A helical minibinder against the repressor CzrA

The starting design was a 94-residue helical minibinder set against CzrA, a helix-turn-helix transcriptional repressor from Lactobacillales.

Target: MTKQLDTQLSNQTVQMFKILGDQTRFRILYLLETKEWPVNAIAQELKMEQSAVSHQLRKLKEAKLVKSRREGKNILYSQADAHVYDLLHLALEHAQHTQN

Starting binder: SEEEYEKLVEKRADEAYEIIGKENGDEDMAEIFVIFMGNIEDENGKNPSKEKVEKEKKKFKEINLEDDIKKNKKALKAFEKEFKIFEKEFLALQ

This is the structural model for those sequences.
């Protein structure tokens, strides 16, 4: 018996992929998997302006893919969704496998 | 001094979260305010020129707050008011 895909779930899933399909946001997520990063360190690592990085982090936080906490004068970002990271790792493995 | 600057930034960060975040319902905008305060430091320390502060304020608002102008004008007004307070207190430290 084939179950129909719920429209709301389908739309939410597509939205997640659209968010993940950006080179800059992908690089940010990769950095955030294993540790917390302040915005200025992310910007330095990616060779980007802090204002541009904070804009992308805001999009990721709205999608609940990253979380933040304030530590004094710094805002530290980290991963918020381990399932998304499992998905990213599978995608990276697939991409590496198809290079041959 | 550096100690006075750190106290100012922490005080303004606490106020931004209370006023912009809690009272006006935009915690993300309060975060942007705190990030801005960290961004105005130059490579030589925590005392950037008045001209650089104004230039960075304008750039940061345009890039990070454009959508909020359309969605939460009260929070944006609170943000701008907190910027002016921070700027005034920061210049008083110079």
């Amino acid at each position: 018996m084939t179950k129909q895909l719920d429209t709301q779930l389908s739309n939410q899933t597509v939205q997640m992929f659209k968010i993940l399909g950006d080179q800059t946001r992908f690089r940010i997520l990769y950095l955030l998997e294993t540790k917390e990063w302040p915005v200025n360190a992310i910007a330095q690592e990616l060779k980007m302006e802090q204002s541009a990085v904070s804009h992308q982090l805001r999009k990721l936080k709205e999608a609940k893919l990253v979380k933040s906490r304030r530590e004094g004068k710094n805002i530290l970002y980290s991963q918020a969704d381990a399932h998304v990271y499992d998905l990213l790792h599978l995608a990276l493995e697939h991409a590496q496998h198809t290079q041959n | 001094s550096e100690e006075e600057y750190e106290k100012l930034v922490e005080k303004r960060a606490d106020e931004a979260y209370e006023i912009i975040g809690k009272e006006n319902g935009d915690e993300d905008m309060a975060e942007i305010f705190v990030i801005f305060m960290g961004n105005i430091e130059d490579e030589n320390g925590k005392n950037p020129s008045k001209e650089k502060v104004e230039k960075e304020k304008k750039k940061f608002k345009e890039i990070n707050l454009e959508d909020d102008i359309k969605k939460n004008k009260k929070a944006l007004k609170a943000f701008e008011k907190e910027f002016k307070i921070f700027e005034k207190e920061f210049l008083a430290l110079q």

The binder's second helix supplied the central contacts. I35 rested on target V39, S54 and I75, while E31 formed a salt bridge with target K61 and hydrogen bonds with target S68 and Y77. The first helix met target R70 and K73, and the third covered target S51 with F60 and I63.

All structures were predicted, and all outcomes were computed from their interfaces rather than measured. Each variant mutated the best binder so far, its parent, and replaced it only by ranking better. Residues are the binder's unless assigned to the target.

1. F60->T + D68->A ranked worse. F60 had lain against target S51, and D68, in a loop, had paired with target R58. The variant could not be placed reliably on the target, and the effects of losing the ring and the charge could not be separated.

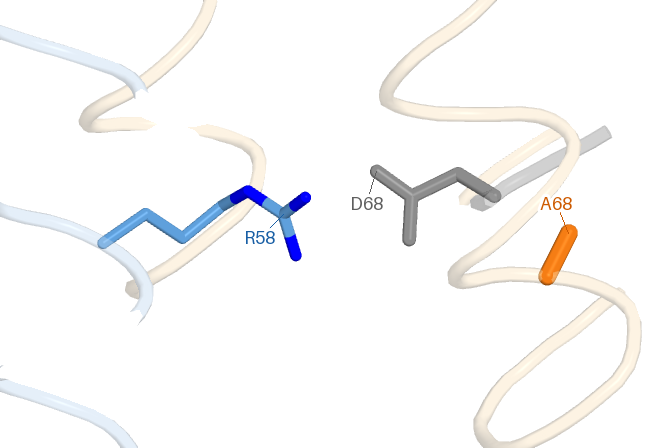
D68->A beside target R58, with the old side chain gray, the new one orange and target residues blue. Each close-up shows one of several predicted models, with close polar atoms joined by dashes; only those that persist from model to model count as bonds in the text.

2. E41->M + N64->V ranked better and became the parent. E41 in the second helix had paired with target K73, while N64 in the third had hydrogen-bonded to target S51, S54, H55 and R58. Neither replacement held a steady contact, so the contacts did not explain the gain. Possibly the polar groups had not repaid the cost of shedding water.

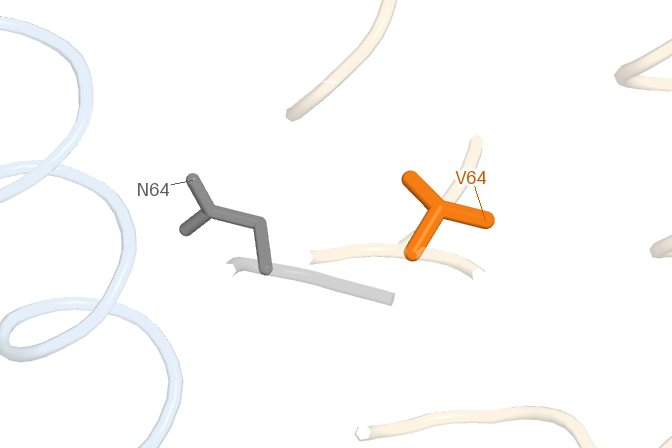
N64->V, with the old binder laid onto the new pose and no target residue near enough to draw.

3. I32->M + D68->Y was predicted to be harmless, but was not kept. In the second helix, methionine gave up isoleucine's packing against target R58 and only grazed target S54. Tyrosine, replacing an aspartate that by now lacked a steady partner, settled against that same arginine, perhaps offsetting the loss.

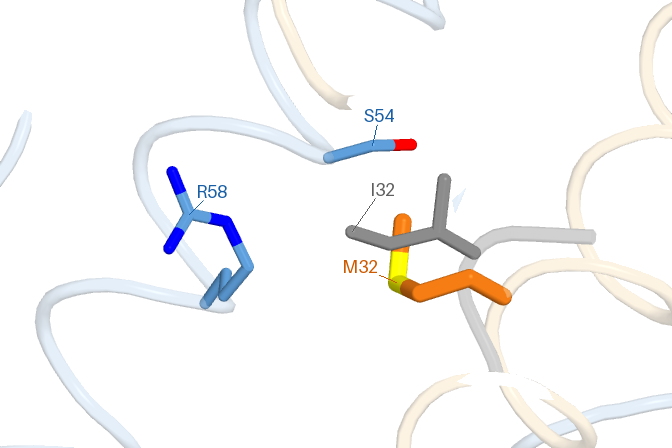
I32->M with target S54 and R58.

4. M29->E + K71->E was predicted to be harmful. Position 29 in the second helix merely brushed target R58 before and after. Reversing the charge at loop position 71 removed a repulsion from that arginine, but also a salt bridge to target E62. The pairing of D67 with target R58 disappeared too, so the added acids apparently brought no useful attraction.

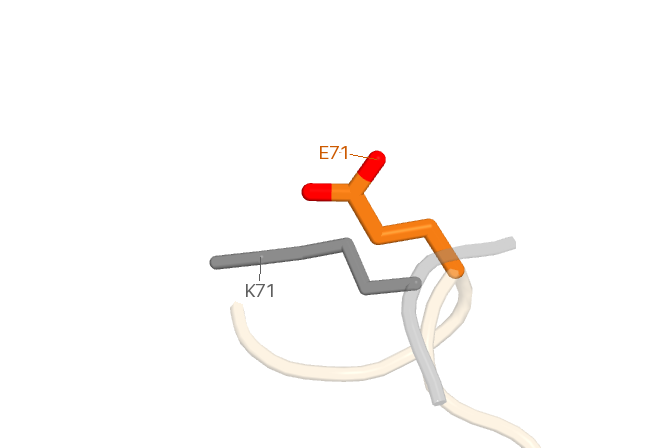
K71->E, with the old binder superimposed on the new pose and no target residue within drawing range.

5. F60->S + K71->P ranked worse than the parent. Serine did not reproduce the ring's contact with target S51, and proline could not pair with target E62. K59 also lost its salt bridge to target E49, suggesting a disturbance beyond the mutated sites.

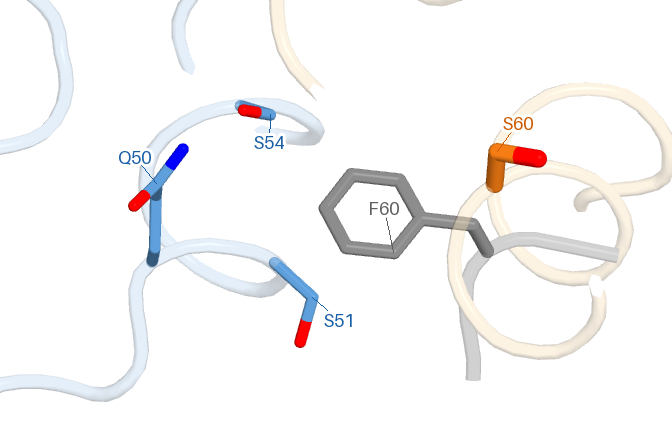
F60->S near target Q50, S51 and S54.

6. With E31->A + I35->V, the design ranked far worse. Alanine removed the carboxylate that had linked target K61, S68 and Y77, and valine shortened the side chain lying on target V39 and I75. No dependable pose emerged, which suggested that one or both positions anchored the second helix.

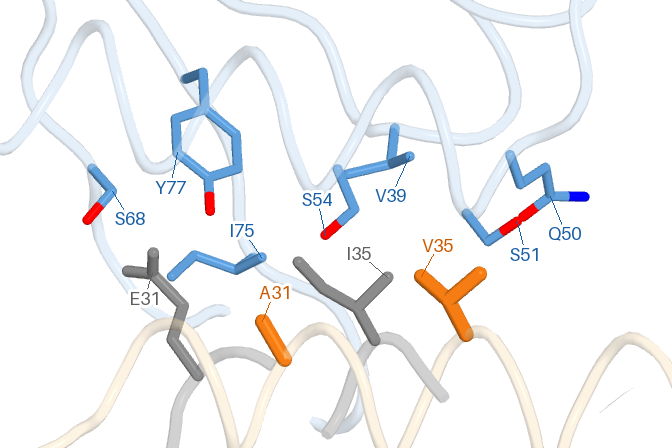
E31->A + I35->V with target residues including V39, S54, S68, I75 and Y77.

7. E43->K left the ranking essentially unchanged. The second-helix glutamate had scarcely reached target Q50, whereas lysine formed a salt bridge with target E49. Such pairs may add little at the edge of an interface, where water competes for both charges.

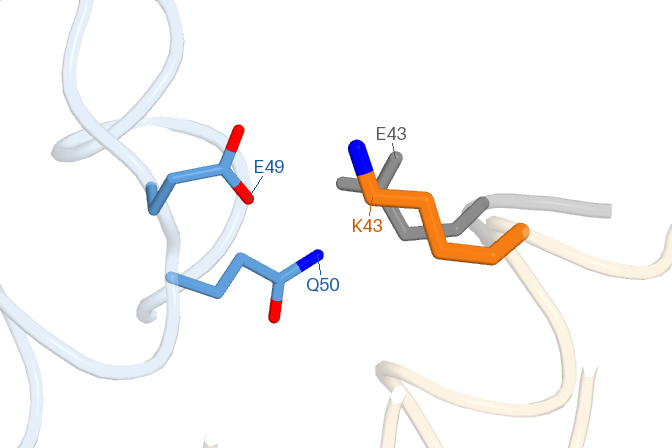
E43->K with target E49 and Q50.

8. I63->L ranked worse. Both isomers lay against target S51 and H55 from the third helix, but I35 lost touch with target S54, and D67 with target R58. Moving the side chain's branch point may have altered how the neighboring surfaces fitted.

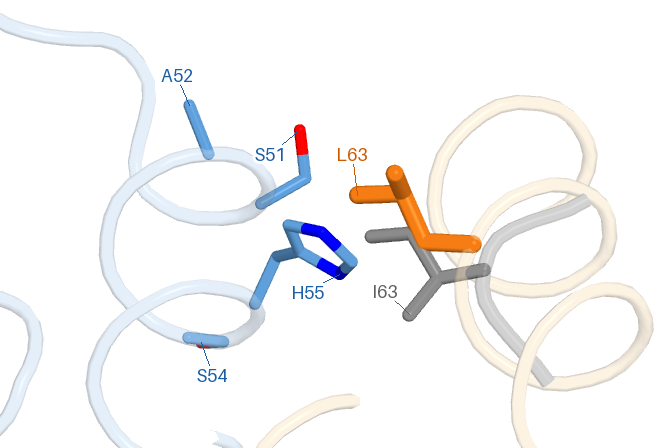
I63->L among target S51, A52, S54 and H55.

9. The pair A13->Q + N39->I was predicted to be harmful. Glutamine in the first helix added hydrogen bonds to target R70 and the backbone of target K73. Isoleucine in the second lay on target Q50 and S51 but lacked asparagine's hydrogen bond to the former. Links from E31 to target Y77 and from D67 to target R58 also broke, and the combined losses perhaps outweighed the gains.

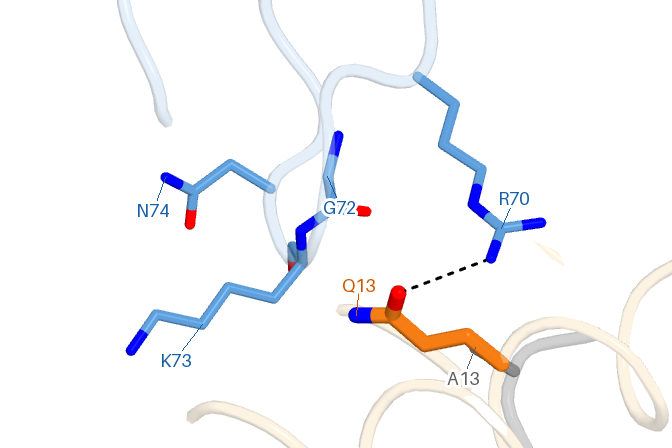
A13->Q with target R70, G72, K73 and N74.

10. D28->Q + K59->R ranked worse. Arginine preserved the third helix's salt bridge to target E49. Neutral glutamine in the second helix relieved a repulsion from target E62 but surrendered the bridge to target K61. That loss was a plausible cause, although neither mutation was tested alone.

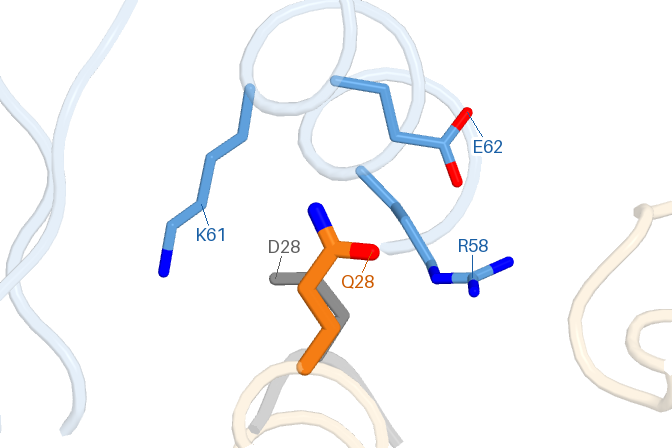
D28->Q beside target R58, K61 and E62.

11. E31->M + I35->E was predicted to be very harmful. Methionine touched target S68 and I75 but made none of the former polar bonds. The new glutamate hydrogen-bonded to target S54, yet placed a charge against nonpolar target V39 and I75. Exchanging the acidic and hydrophobic positions probably mismatched both patches.

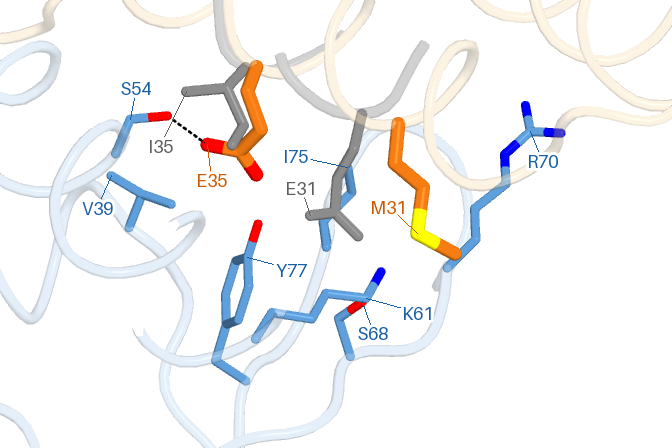
E31->M + I35->E with target residues including V39, S54, K61, S68 and I75.

12. The variant D28->E + D42->S ranked worse. The longer acid at 28 lay against target R58 and stayed near the like charge of target E62, without bridging to target K61. Farther along the second helix, serine lost aspartate's hydrogen bond to target Q50. Side-chain reach seemed to matter as well as charge.

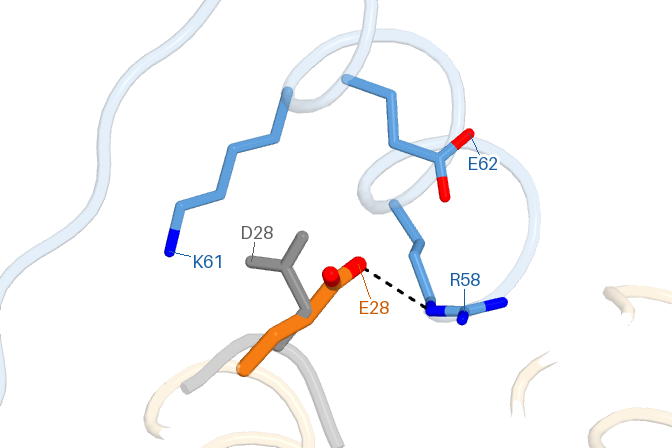
D28->E beside target R58, K61 and E62.

13. Y17->M + N39->S was predicted to be helpful, and both mutations were carried forward. Methionine maintained the first helix's packing on target R70, and serine stayed against target Q50 without the hydrogen bond. E31 lost its bond to target Y77, but D28 and K59 gained packing on target K61 and S51, respectively. The smaller side chains may have allowed closer seating, though neither could be credited alone.

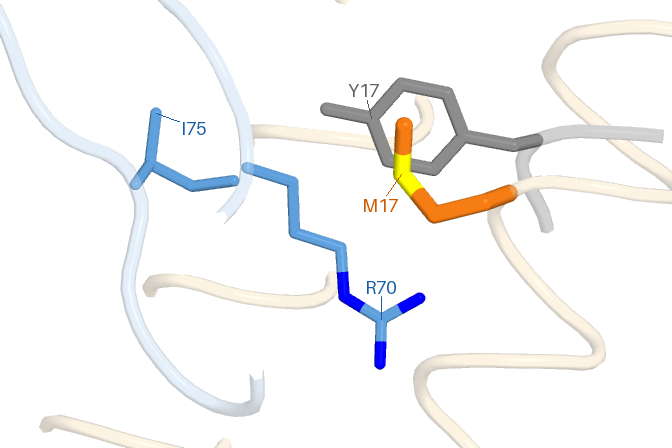
Y17->M with target R70 and I75.

14. E43->K, tried on the new parent, ranked about the same and was set aside. Glutamate had lacked a steady partner, and lysine again paired with target E49. Even with a further bridge from E10 to target R70, no advantage was predicted.

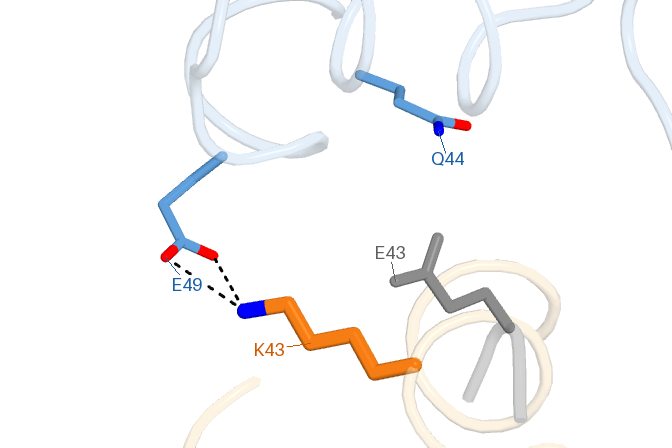
E43->K near target Q44 and E49.

15. N44->F ranked better and was retained. Neither residue made steady contact with the target from this second-helix position, but hydrogen bonds appeared between D42 and target N40 and between E66 and target H55. The benefit was presumably indirect, perhaps through the binder's own packing or helical stability.

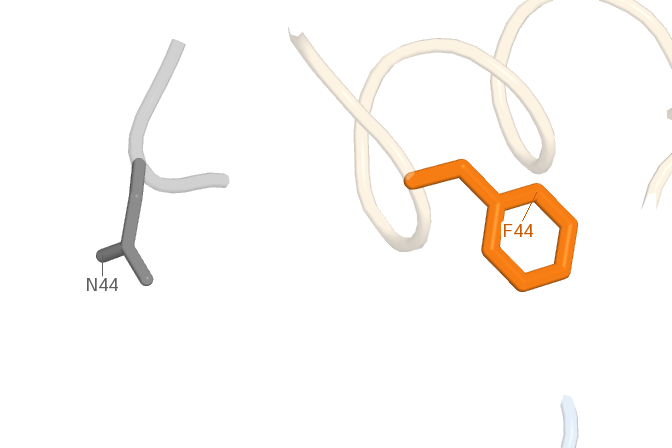
N44->F, with the old binder overlaid on the new pose and no target residue close enough to show.

16. E31->M + F60->T ranked far worse. E31 had engaged target K61, S68 and I75, and F60 had covered target Q50 and S51. With both replaced, the binder had no trustworthy placement. The result agreed with earlier losses involving these positions, all likewise from paired mutations.

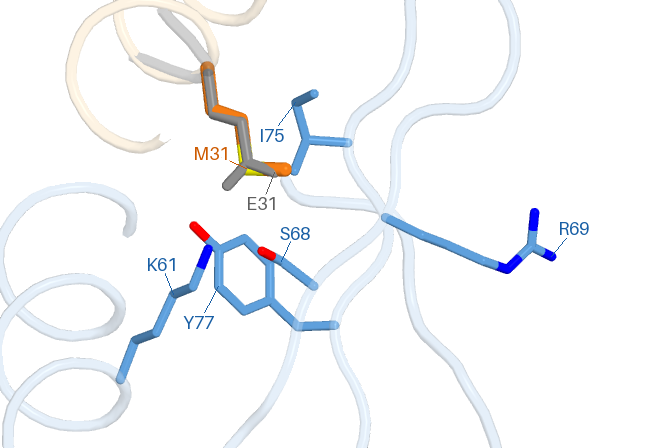
E31->M with target K61, S68, R69, I75 and Y77.

17. A13->G made no appreciable difference, and the parent stood. Alanine in the first helix had only skimmed target R70 and G72, and glycine still skimmed the arginine. The methyl group appeared to contribute little.

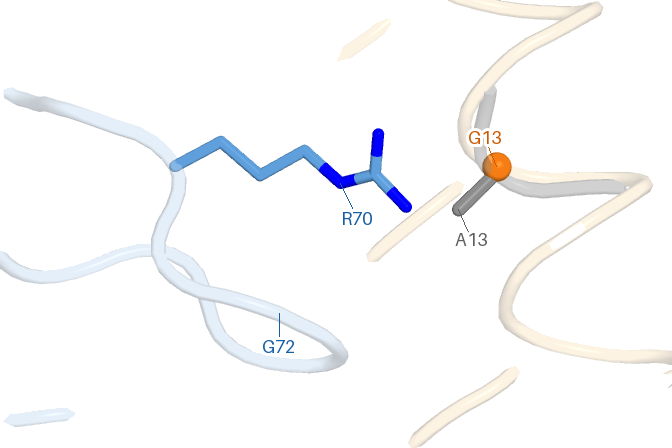
A13->G beside target R70 and G72.

The best design was variant 15, which carried Y17->M + N39->S + E41->M + N44->F + N64->V. It ranked far better than the start, and its interface was predicted with confidence.

Final binder: SEEEYEKLVEKRADEAMEIIGKENGDEDMAEIFVIFMGSIMDEFGKNPSKEKVEKEKKKFKEIVLEDDIKKNKKALKAFEKEFKIFEKEFLALQ

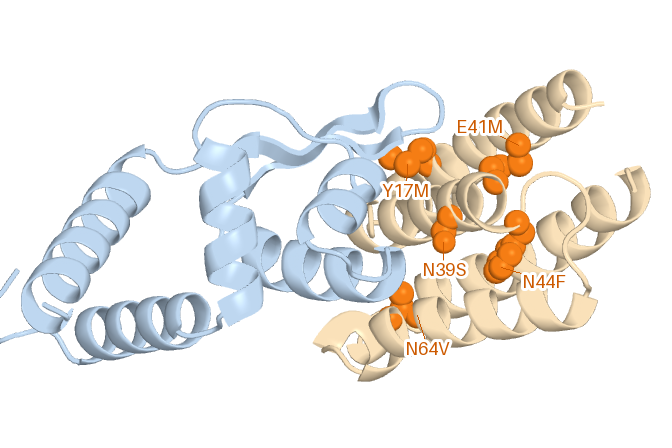
The final complex, with the target pale blue, the binder pale orange and side chains that differ from the start as orange spheres.

The predictions favored a second helix that presented glutamate at 31 to target K61 and S68, next to a hydrophobic isoleucine at 35 on target V39 and I75. Flanking aspartates at 28 and 42 suited target K61 and target N40 and Q50, respectively. The third helix fared best with phenylalanine at 60 and isoleucine at 63 over target S51, although of all these preferences only the last was isolated by a single mutation.

Around this center, the favored design set acids at 6, 10, 14 and 67 against the target's basic K73, R70 and R58, and a base at 59 against target E49. It also combined methionine at 17 with a small serine at 39, and had nonpolar residues at 41, 44 and 64 that made no steady target contact. The predictions argued against stripping the charge from 31, adding one at 35, shrinking 60 or replacing the loop's K71, and gave little reward for an extra salt bridge from 43.